Designing a minibinder for a cupredoxin family copper-binding protein

The target was a cupredoxin family copper-binding protein from Alphaproteobacteria.

Target sequence: MPASLPPQRHRAGRRAAPLLALLFILAGGPEARSADPVVVHIDNFTFGPDTITVAPGTAVTWINGDDIPHTVVAKDRLFRSKALDTEDRYTFVFTQPGKYPYFCSLHPHMTGTVVVTGPAG

Starting binder sequence: QEEYTPNEAYAYGIEVLQNRGGLSRESVLRMLEEMRKTIKYDIENGEEFDEEELEEFLEVIEELIEREENQ

Folding the sequences together gives this model.
């Protein structure tokens, strides 16, 4: 059992010189920036930002910061959350270019839009 | 693909509150009261709503409020 050790092969640490390390990575270099999630905050009966533009394949997450419940419902029926209480969240991945208006069914005048631009996969 | 009409948007909200969805009784009651006010406003301002259907929604909302208050 070689609990020899964890690898601390670097203690050196001081240097991040790594930028050059770019070179031998072929392996994950470009993919290191996998898509970051895009977040829409629900606060004061408002989706913020109320309009966002994303590329196809982007996951969008709504997080309810209000102390009352809300929902996220696509006007074209493509997605529909259950009730989101405080701190609940809902995620949908957009794959096709287009314009996707949505609303809160508990307060239907509360609206937003996701715009997806770029070539479809 | 058919979009939600304005009346169908309210219908789903009422369905959510009927089923409670894990919400407390007080939250459901507060949201029912807010929906009652908003639907009454839309009936009076008449934009693109079917007013007869909105009046039916009000009847459901009043019944749900009574049930929540009697628990």
């Amino acid at each position: 059992m070689p609990a020899s050790l964890p690898p601390q092969r670097h203690r050196a640490g001081r240097r991040a010189a790594p930028l050059l390390a770019l070179l031998f990575i072929l392996a994950g270099g470009p993919e290191a920036r996998s898509a970051d999630p895009v977040v829409v905050h629900i606060d004061n009966f408002t989706f913020g930002p109320d309009t966002i533009t994303v590329a196809p394949g982007t996951a969008v997450t709504w997080i309810n910061g209000d102390d009352i419940p809300h929902t996220v419902v696509a006007k074209d029926r493509l997605f529909r959350s259950k009730a989101l209480d405080t701190e609940d969240r809902y995620t949908f991945v957009f794959t096709q270019p287009g314009k996707y208006p949505y609303f809160c069914s508990l307060h239907p005048h509360m609206t937003g839009t996701v715009v997806v631009t770029g070539p479809a996969g | 693909q058919e979009e939600y009409t304005p009346n169908e948007a309210y219908a789903y909200g009422i369905e959510v509150l009927q089923n409670r969805g894990g919400l407390s009784r007080e939250s459901v009651l507060r949201m029912l009261e807010e929906m009652r006010k908003t639907i009454k406003y839309d009936i009076e301002n008449g934009e693109e709503f079917d007013e007869e259907e909105l009046e039916e929604f009000l009847e459901v909302i009043e019944e749900l409020i009574e049930r929540e208050e009697n628990q």

Nothing was measured in the laboratory: every structure and outcome was a computed prediction.

1. Changing the binder's tyrosine 10 to valine and leucine 23 to tyrosine was predicted to lower binding sharply. In the starting design, the current lead, Tyr10 on the first helix rested on target Pro108, and the loop residue Leu23 touched target Pro69, Ala83 and Asp85. The candidate had no reliable bound structure, so neither edit could be singled out.

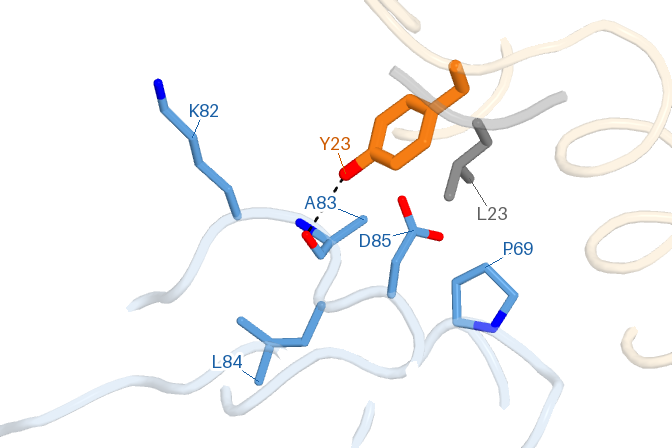
Leucine 23 to tyrosine near target Pro69, Ala83 and Asp85, with the old side chain gray, the new one orange and target residues blue. Only one of the repeated predictions is pictured each time, with dashes for its possible hydrogen bonds; some don't hold up in repeat predictions, and the text doesn't count them.

2. Per the model, glutamate 3 to proline with tyrosine 10 to proline probably impaired recognition severely. Binder Glu3 had lain against target Lys75 and Asp76, but the candidate's placement was uncertain. Proline lacks a backbone NH, so at position 10 it may have disturbed the helix as well as removing the ring that met target Pro108.

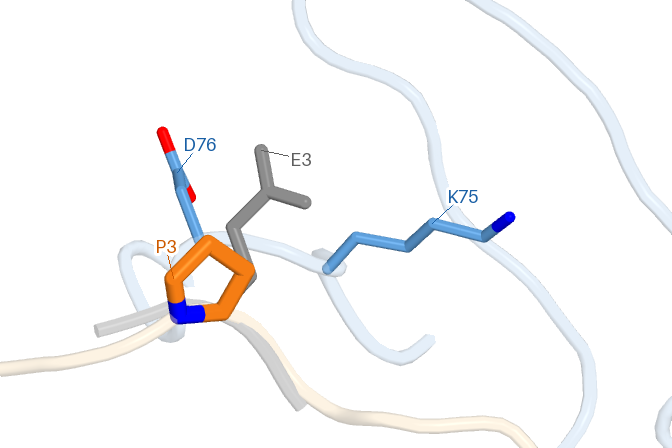
Glutamate 3 to proline beside target Lys75 and Asp76.

3. The model said tyrosine 12 to methionine with threonine 38 to valine greatly weakened the interface. Binder Met12 still touched target Val73, Arg80 and Ser105 but lost the tyrosine's hydrogen bond to the target's Ser81 backbone. Binder Tyr4 also lost its bond to target Arg80, while position 38 remained peripheral. A new salt bridge from binder Glu15 to that arginine apparently could not compensate.

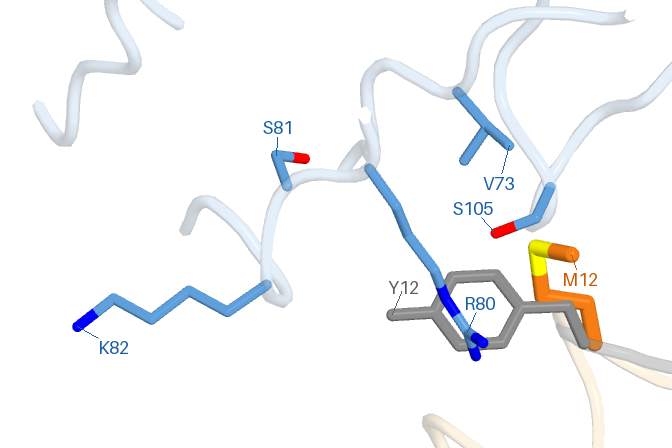
Tyrosine 12 to methionine among target Val73, Arg80, Ser81 and Ser105.

4. Introducing tyrosine 4 to glutamine and tyrosine 10 to tryptophan was expected to reduce binding steeply. Binder Tyr4, in the opening loop, had nestled among target Val73, Lys75, Arg77 and Phe103, hydrogen bonding to Arg80 and the Lys75 backbone. No dependable complex emerged. Glutamine may have lacked the necessary flat surface, or tryptophan may have crowded target Pro108.

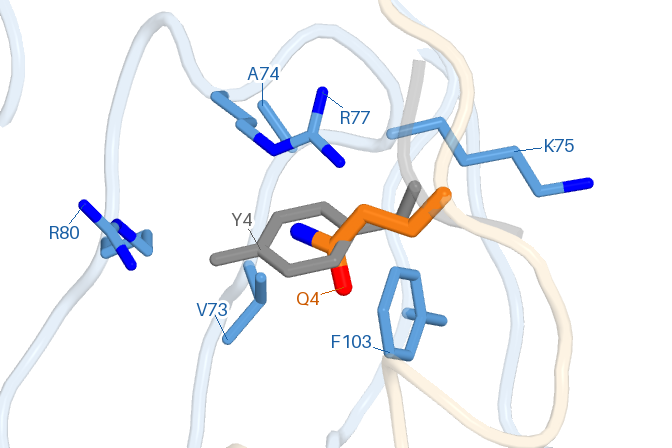
Tyrosine 4 to glutamine among target Val73, Lys75, Arg77, Arg80 and Phe103.

5. According to the model, leucine 23 to phenylalanine with methionine 35 to isoleucine probably impaired recognition. Binder Phe23 kept the leucine's partners, and Ile35 on the second helix made firmer contact with target Leu106 than methionine had. However, binder Tyr12 lost its hydrogen bond to target Ser81, suggesting an unfavorable shift in the fit.

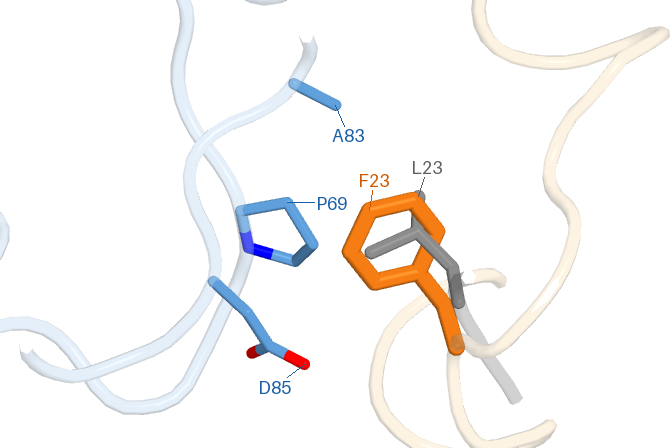
Leucine 23 to phenylalanine against target Pro69, Ala83 and Asp85.

6. In the model, glutamate 2 to proline with leucine 23 to valine weakened the interface. Binder Pro2 preserved a backbone hydrogen bond to target Arg77, Val23 still reached target Pro69, Ala83 and Asp85, and binder Ser27 gained a bond to that aspartate. These contacts did not explain the decline.

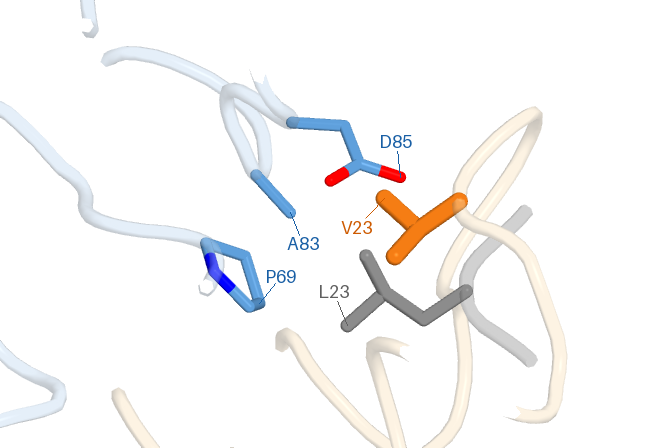
Leucine 23 to valine near target Pro69, Ala83 and Asp85.

7. Changing glutamate 2 to tryptophan and alanine 9 to phenylalanine was predicted to lower binding greatly. The model could not settle on a bound arrangement. Binder Ala9 had fitted against target Phe103 and Pro108, and where a methyl group already reaches the target, a ring may have no room. The tryptophan could also have contributed.

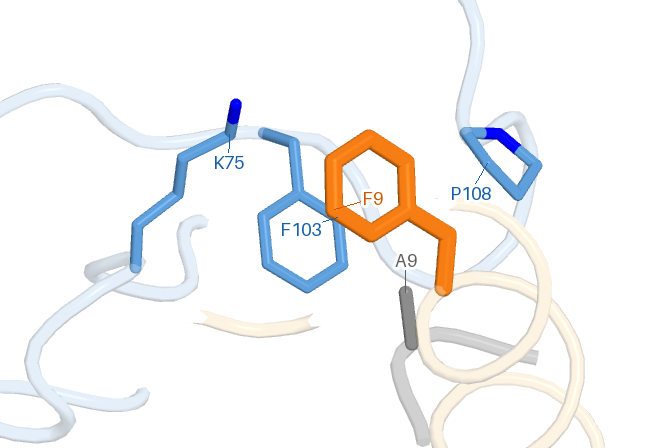
Alanine 9 to phenylalanine beside target Lys75, Phe103 and Pro108.

8. Per the model, leucine 23 to isoleucine with aspartate 42 to tyrosine probably impaired recognition badly. Binder Asp42, on the second helix, had hydrogen bonded to target His109. Replacing its compact carboxylate with a ring may have spoiled that pairing, but without a trustworthy complex, the altered branching at position 23 could not be excluded.

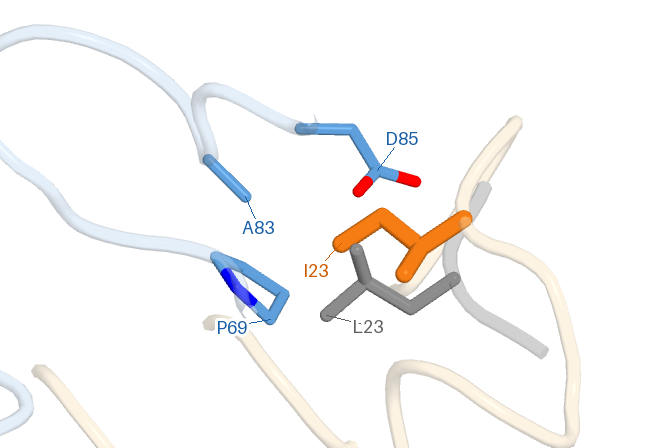
Leucine 23 to isoleucine near target Pro69, Ala83 and Asp85.

9. The model said threonine 5 to serine with asparagine 7 to glutamine weakened the interface drastically, leaving no credible docking. Neither original binder residue touched the target consistently, so contacts offered no explanation. Both lay near the start of the first helix and may have helped shape it.

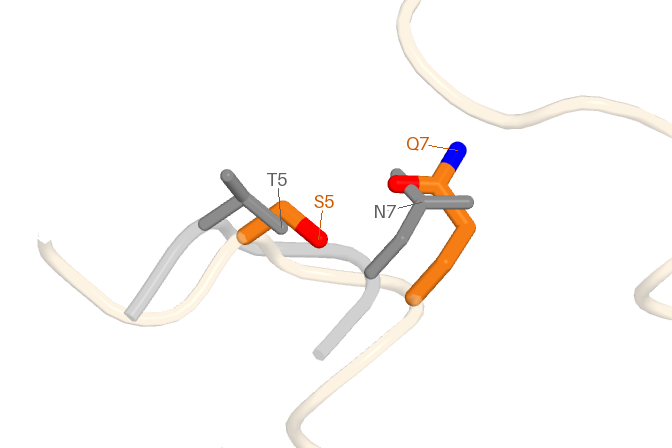
Threonine 5 to serine and asparagine 7 to glutamine, with no target residue close enough to draw.

10. Introducing tyrosine 4 to phenylalanine and tyrosine 10 to lysine was expected to lower binding substantially. The candidate could not be placed with confidence. Phenylalanine lacked the hydroxyl that presumably linked binder Tyr4 to target Arg80, and lysine offered no ring to target Pro108. Either loss might have been responsible.

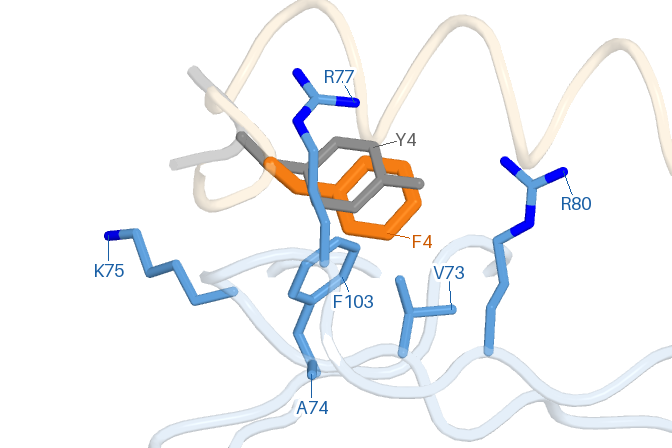
Tyrosine 4 to phenylalanine among target Val73, Lys75, Arg77, Arg80 and Phe103.

11. According to the model, glutamate 2 to aspartate with aspartate 42 to leucine probably impaired recognition severely. No convincing complex formed. Binder position 2 had held target Arg77 through a backbone bond, which aspartate could in principle keep. Leucine's side chain could not hydrogen bond to target His109, making it the likelier cause.

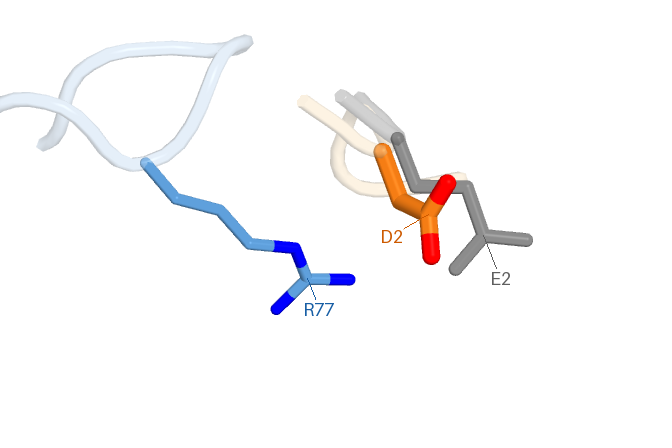
Glutamate 2 to aspartate beside target Arg77.

12. In the model, tyrosine 10 to phenylalanine with tyrosine 12 to glutamine weakened the interface. Binder Phe10 stayed on target Pro108, suggesting that a ring sufficed for this contact. Binder Gln12 hydrogen bonded to target Arg80 and touched Ser105, but gave up target Val73 and the Ser81 backbone bond, which plausibly accounted for the decline.

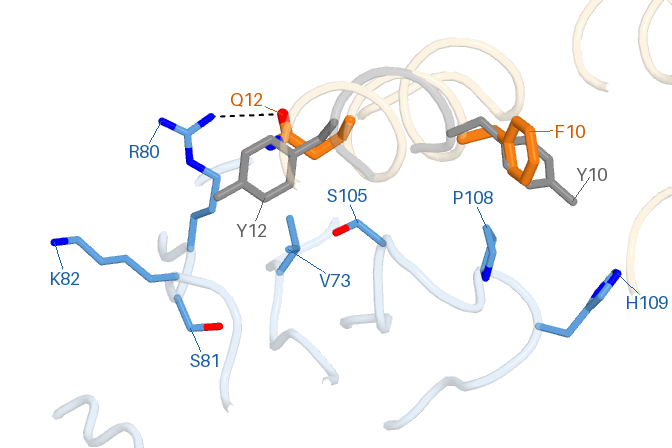
Tyrosine 12 to glutamine and tyrosine 10 to phenylalanine near target Val73, Arg80, Ser81, Ser105 and Pro108.

13. Changing leucine 17 to methionine and leucine 23 to phenylalanine was predicted to leave binding about the same. Binder Met17, on the first helix, still met target Leu106, and Phe23 retained the leucine's neighbors. Phenylalanine was thus tolerable here, hinting that candidate 5 had suffered from its isoleucine. The starting design remained the current lead.

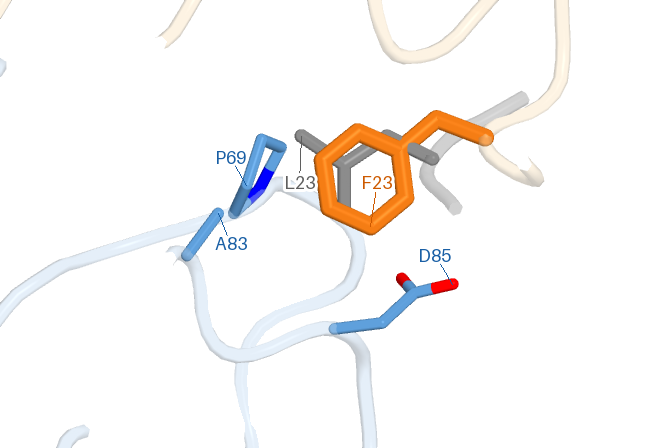
Leucine 23 to phenylalanine beside target Pro69, Ala83 and Asp85, with the old binder laid onto the new pose.

14. Per the model, leucine 23 to methionine with glutamate 34 to serine probably enhanced recognition greatly. Binder Met23 kept the same partners. Glu34 had made no lasting contact, whereas Ser34 tucked against target Phe45, Ile68 and His107 and hydrogen bonded to the histidine. Binder Val16, Ser27 and Arg30 gained contacts with target Thr71, Asp85 and Asp67, respectively, although binder Leu17 left target Leu106. The small, uncharged serine may have let the second helix settle closer, but its effect was not isolated. Both edits were carried into the current lead.

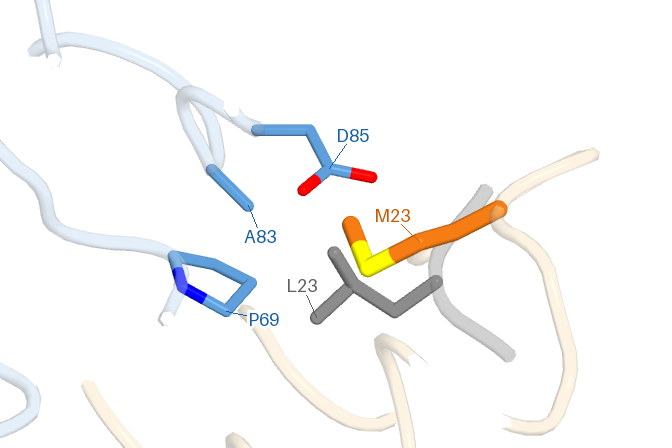
Leucine 23 to methionine against target Pro69, Ala83 and Asp85.

15. The model said leucine 32 to methionine with phenylalanine 49 to tyrosine strengthened the interface. Binder position 32 stayed clear of the target, and the loop residue Tyr49 only grazed target His109, while binder Leu17 regained target Leu106. With so little direct contact, the benefit may have come from packing within the binder. This candidate became the current lead.

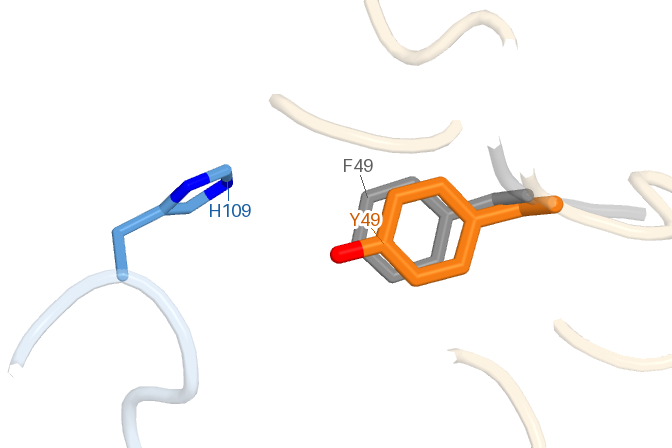
Phenylalanine 49 to tyrosine near target His109.

16. Introducing glutamate 2 to arginine and threonine 38 to aspartate was expected to leave binding essentially intact. Binder Arg2 kept the backbone bond to target Arg77 despite bringing like charges together, and binder Gln1 gained contact with that residue. Binder Asp38 touched target His107, as threonine did in the current lead. Neither edit was retained.

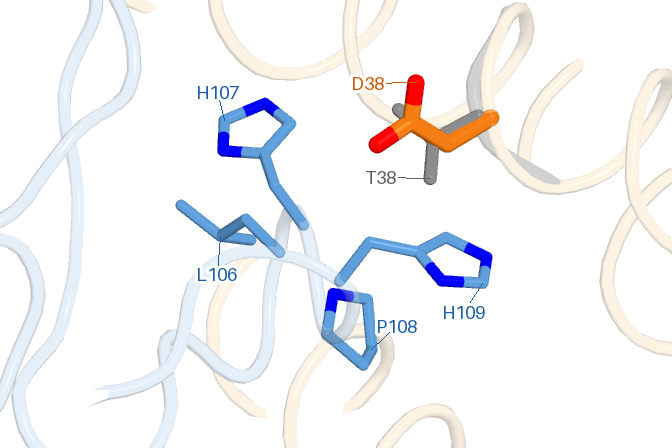
Threonine 38 to aspartate near target His107 and His109.

17. According to the model, tyrosine 12 to isoleucine with serine 34 to glutamine probably impaired recognition severely. Binder Ile12 kept the packing but not the bond to target Ser81, and binder Tyr4 lost its bond to target Arg80. Binder Gln34 still hydrogen bonded to target His107 but no longer fitted against Phe45 and Ile68, perhaps because it was too long.

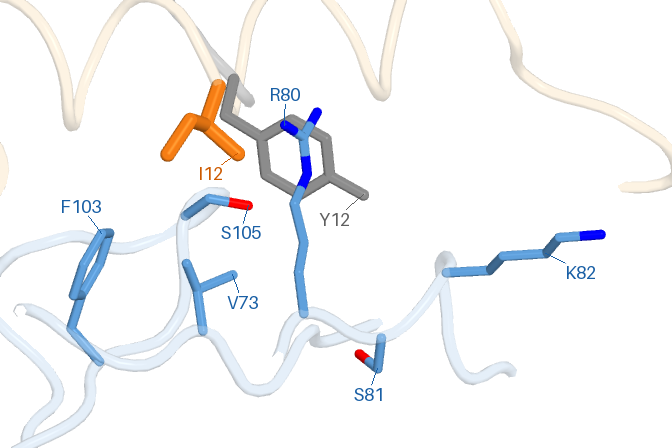
Tyrosine 12 to isoleucine among target Val73, Arg80, Ser81 and Ser105.

18. In the model, glycine 21 to lysine with methionine 35 to phenylalanine weakened the interface. Binder position 21 stayed off the target, and Phe35 still touched target Leu106. However, binder Met23 lost target Ala83 and Asp85, and binder Ser34 lost target Phe45. Replacing the flexible glycine may have reshaped the loop, or the rigid ring may have displaced the second helix.

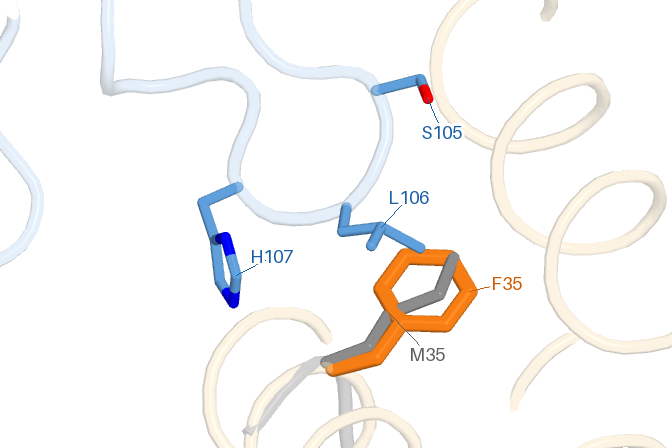
Methionine 35 to phenylalanine near target Ser105, Leu106 and His107.

Candidate 15 was the best overall, with a confidently modelled interface and far better predicted binding than the start. It carried Met23, Met32, Ser34 and Tyr49.

Final binder sequence: QEEYTPNEAYAYGIEVLQNRGGMSRESVLRMMESMRKTIKYDIENGEEYDEEELEEFLEVIEELIEREENQ

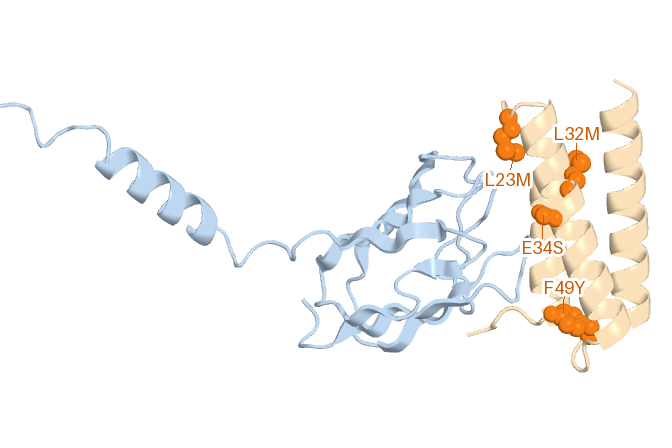
The final complex, with the target pale blue, the binder pale orange and the changed side chains as orange spheres.

Because the edits came in pairs, individual preferences remained inferences. The predictions favored binder tyrosines at 4 and 12, combining packing around target Val73 with hydrogen bonds to target Arg80 and Ser81. They also favored a small residue at 9 against target Phe103 and a tyrosine, or possibly phenylalanine, at 10 against target Pro108. Hydrophobic binder residues at 16, 17, 31 and 35 covered target Leu106, and Met23 lay over target Pro69 and Ala83. Polar links joined binder Glu8, Ser27 and Asp42 to target Arg77, Asp85 and His109, respectively. The largest predicted gain included a small, polar residue at 34, beside target Phe45, Ile68 and His107.

The predictions argued against replacing Tyr4, Tyr12 or Asp42, enlarging positions 9 or 34, putting proline in the first helix, or exchanging Met35 for a branched or aromatic residue. They also cautioned against assuming that binder residues outside the interface, such as Thr5, Asn7 and Gly21, could be changed freely.